# Designing a minibinder for a Neisseria NMCC_0638 family protein

A tryptophan on a helix is the landmark of this site on the target, an NMCC_0638 family (lipo)protein from Neisseria. All structures and binding outcomes here are computed rather than measured.

Target: MGKATFTLTVLMLLAACGKSGASDSTERPSEKTYAQQAVKLFHTACVGTGANEEKLSAWAEQAKLLELDEQQKRQFNFESEAKRVWGIHSAEGGRFFLVSGKAYCSVKAKMADQATVESEMKALAEQVADSMGLSKRVVKEGVLPNVPTAKQTVYALEKQGAPSGMMLSVYTDSSPEAGAQAGLNLRFIGSDQ

Starting binder: MKKEEFYFATLRDSKGNPILVIGTKEGIEKKVKEFAKNKKKVFLYISDDDTDTKYFEEYIYKL

Here is the predicted structure of the unmutated complex.
């Protein structure tokens, strides 16, 4: 059994008595904040460095981030693609991982509101495409076939007619048992960057 | 509609291990005060979210 759900130390906030569980689409103020913080972190750390391993590591070292060792990476089910992983907390109680790999950068967020993550990432993908003169195409969008609580959206940002480009993607999972409720990814595909 | 402003601030625990905190200005200030009450070290980095300007300050809180 090797395949990976990111396993975070999960503090599940089951709804208290009363109206708990009445609506699975009920947005919490803090979960909206965590979603916005995740996208801000992704924009600054991943997009801002272009997923460059050296620039991202320098950013993380300058910011004094706490890096996970190999045992911790295994404990949280980070795959070998995740060469370096840092843990981050927000002042409002958000919890995140920043992940670096070859031409790959990701933010994982606990308890992030799904709709907010999805809308903010759509806006970010549009902003990045416009600023870089790239076209935006939705490559994949929808609920995962075997995981009804999970959705994925993949944006391909490409030069018109080119076979290579970058992908911005968002993965959300409403299950409190998921390792993270949002995964934000930047990755390069095809030929060299 | 309303644009949230988030800043980056790095906090250290009582053993000096760094903890980066993203947050609202008010949330970061509250955490700094909590760390000060517990005599924890604080390192602040504040970035303007619109310019991606990175300013690193190290602040070791003494009481």
């Amino acid at each position: 059994m090797g395949k990976a759900t990111f396993t975070l130390t999960v503090l599940m906030l089951l709804a208290a008595c009363g109206k708990s569980g009445a609506s699975d689409s009920t947005e919490r103020p803090s979960e909206k904040t965590y979603a916005q913080q995740a996208v801000k972190l992704f924009h600054t750390a991943c997009v801002g460095t272009g997923a460059n391993e050296e620039k991202l590591s320098a950013w993380a070292e300058q910011a004094k981030l706490l890096e996970l060792d190999e045992q911790q990476k295994r404990q949280f089910n980070f795959e070998s693609e995740a060469k370096r992983v840092w843990g981050i907390h927000s002042a409002e109680g958000g919890r995140f991982f920043l992940v670096s790999g070859k031409a790959y950068c990701s933010v994982k967020a606990k308890m992030a509101d799904q709709a907010t993550v999805e809308s903010e990432m759509k806006a970010l993908a549009e902003q990045v495409a416009d600023s870089m003169g790239l076209s935006k195409r939705v490559v994949k969008e929808g609920v995962l076939p075997n995981v009804p609580t999970a959705k994925q959206t993949v944006y391909a940002l490409e030069k018109q007619g080119a076979p290579s480009g970058m992908m911005l993607s968002v993965y959300t999972d409403s299950s409190p048992e998921a390792g993270a409720q949002a995964g934000l990814n930047l990755r390069f595909i095809g030929s060299d960057q | 509609m309303k644009k949230e402003e988030f800043y980056f601030a790095t906090l250290r625990d009582s053993k000096g291990n760094p903890i980066l905190v993203i947050g609202t200005k008010e949330g970061i200030e509250k955490k700094v005060k909590e760390f000060a009450k517990n005599k924890k070290k604080v390192f602040l980095y504040i970035s303007d979210d619109d310019t991606d300007t990175k300013y690193f300050e190290e602040y070791i809180y003494k009481l």

The 63-residue binder lays its strands across target Trp59 and nearby Leu41, Ala63 and Leu65, while its second strand pairs with the target backbone at His89 and Ala91. Each mutant is built on the running best, which is replaced only by a predicted improvement.

1. F6Y/K31Y/D50E alters loop residue Phe6, which lies against target Thr33, Gln36, Gln37 and Lys40; helical Lys31, against target Ala91; and Asp50, without a steady partner. With these in place, the binder is predicted to bind worse. No reliable pose emerges, and the blame cannot be divided.

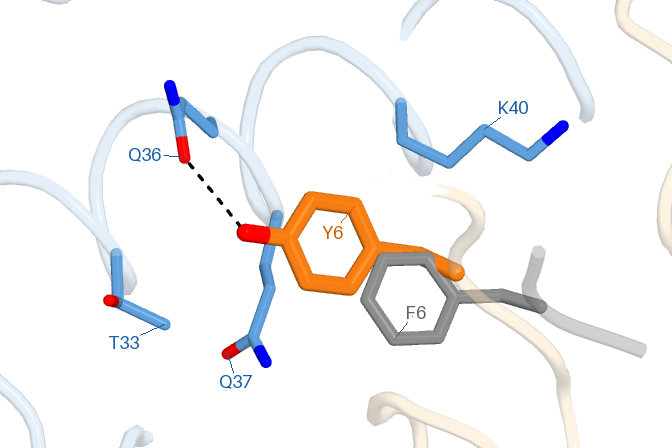
F6Y, with the old side chain gray, the new orange, and target Thr33, Gln36, Gln37 and Lys40 blue. The close-ups each come from a single predicted structure, whose polar contacts are dashed; the description keeps to bonds found in a majority of the models.

2. R12K/L20F changes first-strand Arg12, near the like-charged target Lys64, and second-strand Leu20, against target Trp59, Ala63 and Leu65. Predicted binding strength is higher than for the running best, so both changes stay. Phe20 also reaches target Ile88, and Lys12 makes no steady contact, though binder Phe8 and Val21 lose some packing. Better hydrophobic filling or reduced repulsion could be responsible.

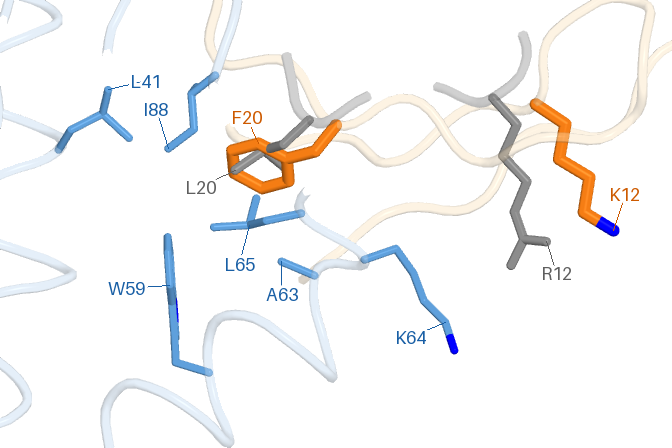
L20F and R12K with target Trp59, Ala63, Lys64, Leu65 and Ile88.

3. T10L replaces a first-strand threonine that hydrogen-bonds to the target's Ala63 backbone and touches its Lys64. The change is expected to leave affinity about level, and is not kept. Leu10 retains the packing without the bond, so either that bond is worth little or the added nonpolar surface compensates.

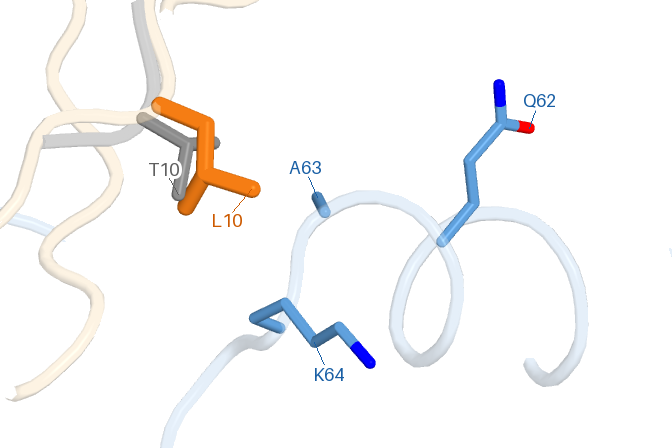
T10L beside target Gln62, Ala63 and Lys64.

4. E4N/F8L/I22K changes peripheral Glu4; first-strand Phe8, against target Lys40, Leu41 and Thr44; and Ile22, which makes the strand pairing and contacts target Gln37, Lys40, Leu41 and Ser90. On this prediction, binding would be far weaker. The placement becomes uncertain. Leucine may cover the helix poorly, and Lys22 would bring positive charge beside target Lys40.

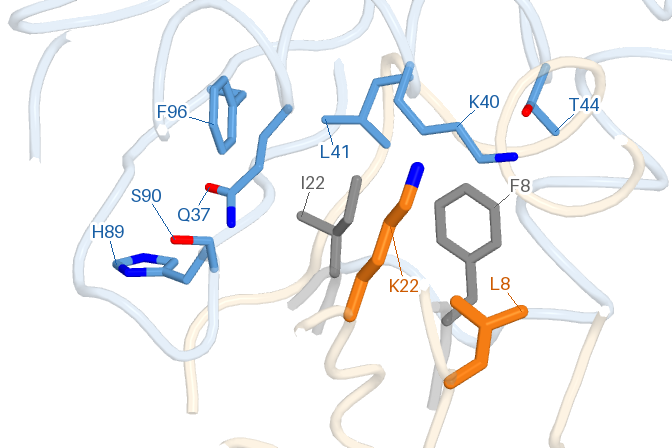
I22K and F8L, overlaid on the earlier pose, with target Gln37, Lys40, Leu41 and Ser90.

5. F20L/G23M removes the ring from the target's hydrophobic patch and enlarges second-strand Gly23, which grazes target Gln37, Ala91 and Glu92. Think of this as a large predicted downgrade, with no dependable pose. Since the starting design docks with Leu20, crowding by methionine probably adds to the loss.

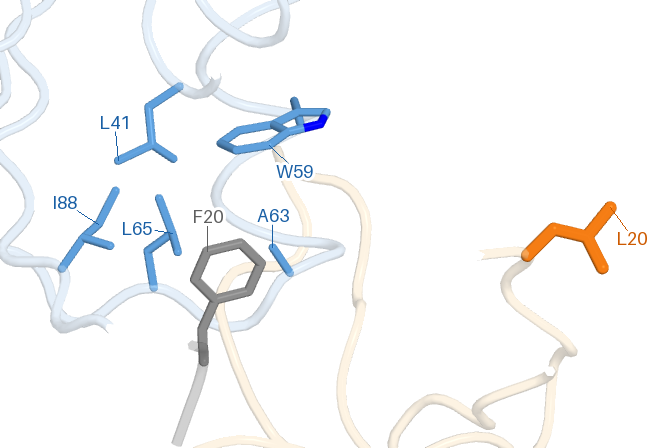
F20L, overlaid on the earlier pose, with target Trp59, Leu65 and Ile88.

6. F20W enlarges the ring resting on target Trp59, Ala63, Leu65 and Ile88. With it in place, the binder is modelled to bind far worse. Trp20 keeps those partners and adds target Leu41, but binder Thr10 loses hold of target Ala63 and Lys64. The indole is probably too bulky for the neighbouring strand to seat properly.

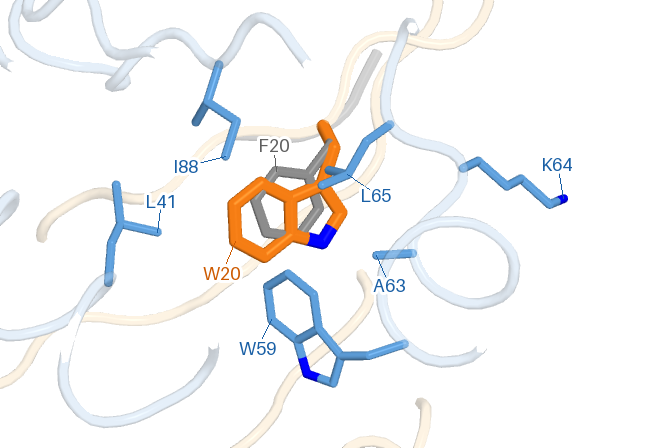
F20W among target Leu41, Trp59, Ala63, Leu65 and Ile88.

7. F20T/I22Q/K31V replaces Phe20 on the hydrophobic patch, Ile22 at the strand pairing and Lys31 against target Ala91. Computed binding strength falls far below that of the running best. No convincing complex forms, plausibly because two central hydrophobic side chains turn polar together.

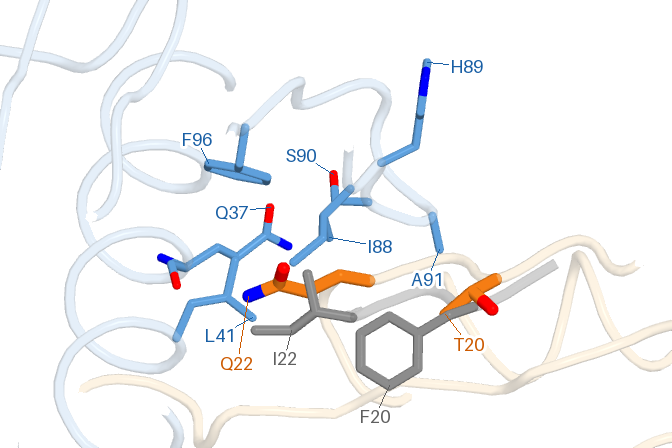
I22Q and F20T, overlaid on the earlier pose, with target Leu41, Ile88, His89 and Ser90.

8. F8L/F20Y/D49N alters Phe8 on the target's Lys40 helix, Phe20 on the patch, and loop residue Asp49, salt-bridged to target Lys40. These changes are expected to lower affinity sharply. The new contacts are uncertain, but a lost ring, a buried hydroxyl and a missing charge could each contribute.

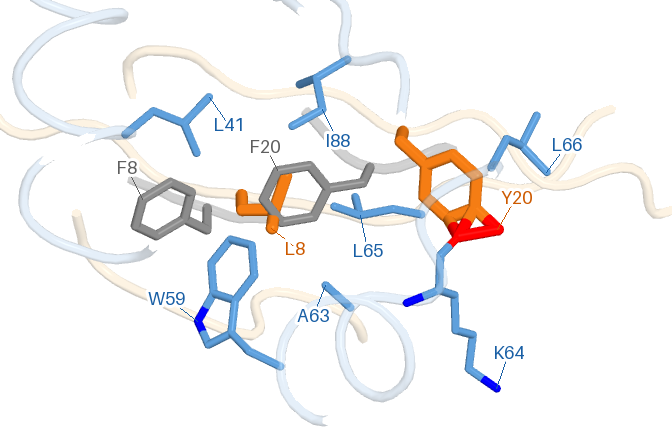
F20Y and F8L with target Leu41, Trp59, Leu65 and Ile88.

9. F6L/G23S shrinks the ring lying along target Thr33, Gln36, Gln37 and Lys40, and adds a side chain at Gly23, near target Ala91 and Glu92. The prediction is for much weaker binding, with no settled pose. Leucine may offer too little surface, or even serine may crowd position 23.

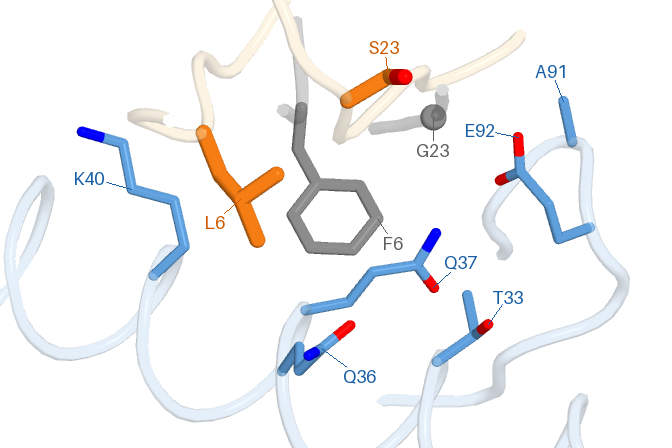
F6L and G23S with target Thr33, Gln36, Gln37, Lys40, Ala91 and Glu92.

10. F8Y/S14E/T53W changes Phe8, against target Lys40, Leu41 and Thr44, and two loop residues without steady partners. Think of this as a predicted upgrade; all three carry forward. Tyr8 keeps the packing and hydrogen-bonds to target Thr44 and the Lys40 backbone. Trp53 reaches target Gln62 and Ala63, while Glu14 stays free. Either aromatic could explain the gain.

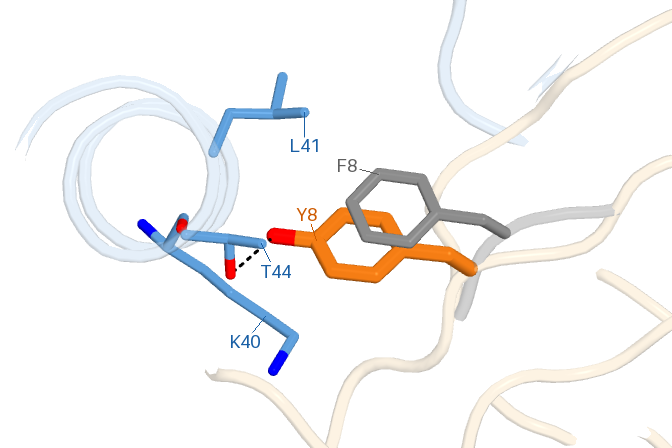
F8Y with target Lys40, Leu41 and Thr44, the old binder overlaid on the new pose.

11. K30N/V32A/D50A/K54E changes loop residue Asp50, now brushing target Thr44, plus two helix residues and fourth-strand Lys54, which lack steady contacts. With these in place, the binder is predicted to bind better and becomes the running best. The pose shifts: Ala50 meets target Trp59, and the Asp48 backbone bonds to target Lys40, while binder Thr10 disengages and Ile22 leaves target Leu41. Removing the carboxylate may let the loop settle against the indole, though that change is not isolated.

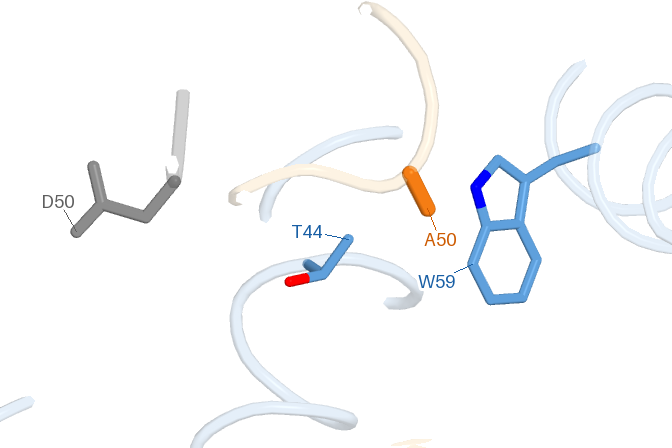
D50A with target Thr44 and Trp59, the old binder overlaid on the new pose.

12. T10Q lengthens the first-strand residue that now has no steady partner. It is expected to raise affinity, and is kept. Gln10 bonds to the target's Ala63 backbone. Hydrogen bonds also appear from the binder's Asp49 backbone to target Trp59, and from its Ala50 backbone and Trp53 to target Gln62. The longer reach seems to suit the shifted pose and help seat the loop.

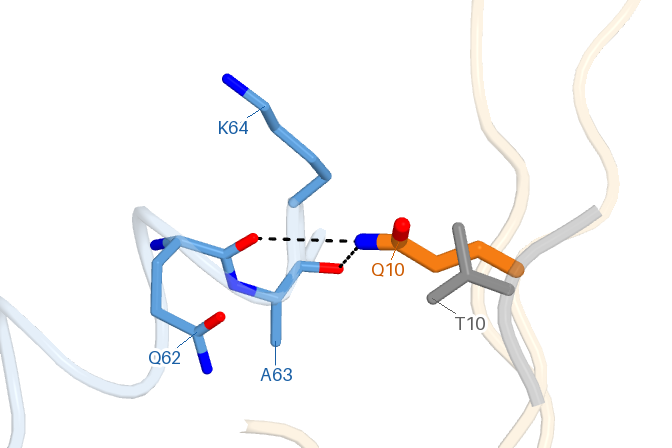
T10Q beside target Gln62, Ala63 and Lys64.

13. I22T/T24R/D48Y changes strand-pairing Ile22 and two loop residues: Thr24, bonded through backbone and side chain to target Glu92, and Asp48, whose backbone bonds to target Lys40. Predicted binding strength is far lower than for the running best, and the pose is unresolved. Despite its complementary charge, arginine may not reproduce threonine's close hydrogen bonding, and Thr22 offers less hydrophobic surface.

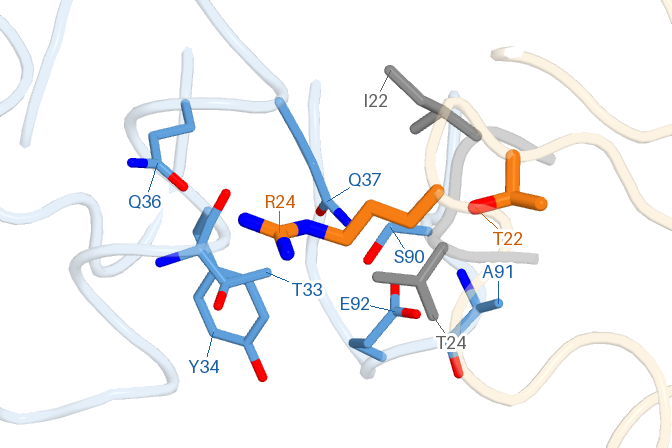
I22T and T24R, overlaid on the earlier pose, with target Gln37, Ser90, Ala91 and Glu92.

14. V21T/T51K/F56Y changes second-strand Val21, skimming target His89 and Ala91; loop residue Thr51, skimming target Trp59 and Gln62; and fourth-strand Phe56, now unengaged. On this prediction, binding would be weaker. Thr21 bonds to the target backbone at His89 and Ala91, and Lys51 meets target Trp59. However, binder Ile22 loses its bond to His89, and Ala50 and Trp53 lose theirs to target Gln62. The new contacts may compete with better ones.

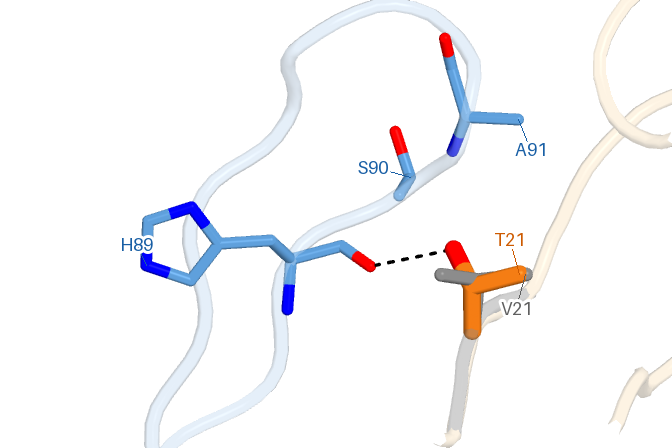
V21T beside target His89, Ser90 and Ala91.

15. M1I/Q10K/G23Y/T24Q alters the free first residue, Gln10 at target Ala63, and Gly23 and Thr24 by target Glu92. Think of this as a large downgrade to modelled binding. No trustworthy pose remains. Crowding at position 23 is again plausible, alongside disrupted hydrogen bonds at 10 and 24.

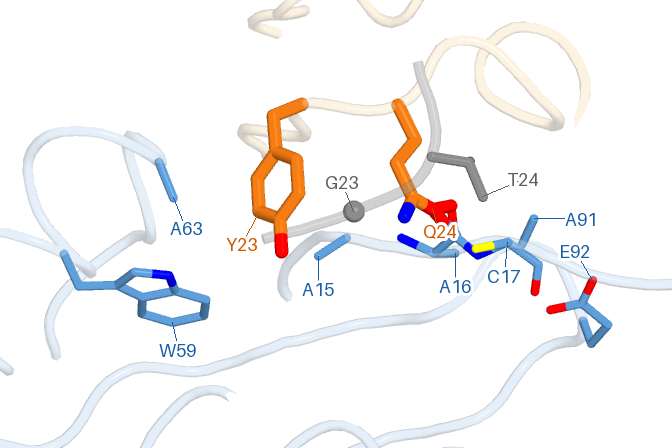
T24Q and G23Y with target residues including Trp59, Ala63, Ala91 and Glu92.

The best design is mutant 12, predicted with a confident interface to bind far better than the start. It carries F8Y/T10Q/R12K/S14E/L20F/K30N/V32A/D50A/T53W/K54E.

Final binder: MKKEEFYYAQLKDEKGNPIFVIGTKEGIENKAKEFAKNKKKVFLYISDDATDWEYFEEYIYKL

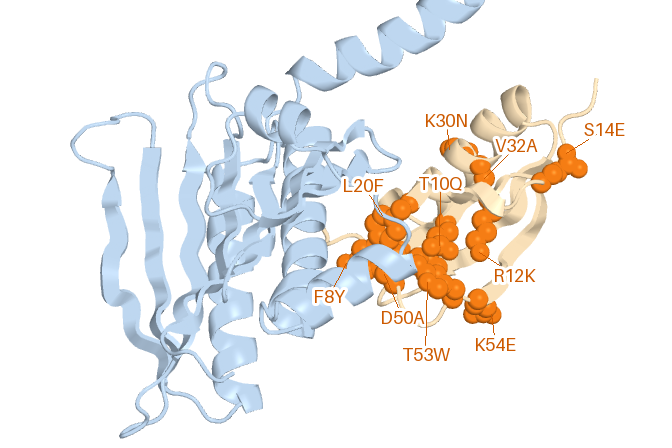
The final complex, target pale blue and binder pale orange, with changed side chains as orange spheres.

The predictions favor a hydrophobic centre of the proper size: binder Phe20 on target Ala63, Leu65 and Ile88, and Ile22 with its backbone paired to target His89 and Ala91. They favor aromatics at binder positions 6 and 8 along the target's Lys40 helix, where Tyr8 finds partners for its hydroxyl. Around these, the favored binder has Thr24 bonded to target Glu92, Gln10 reaching target Ala63, small Ala50 against target Trp59, and Trp53 by target Gln62.

They disfavor tryptophan at binder position 20. Judging only from combined changes, they also disfavor polar residues at 20 to 22, leucine at 6 or 8, long side chains at 24, and replacing Gly23. Added contacts can come with weaker predicted binding when existing ones are displaced.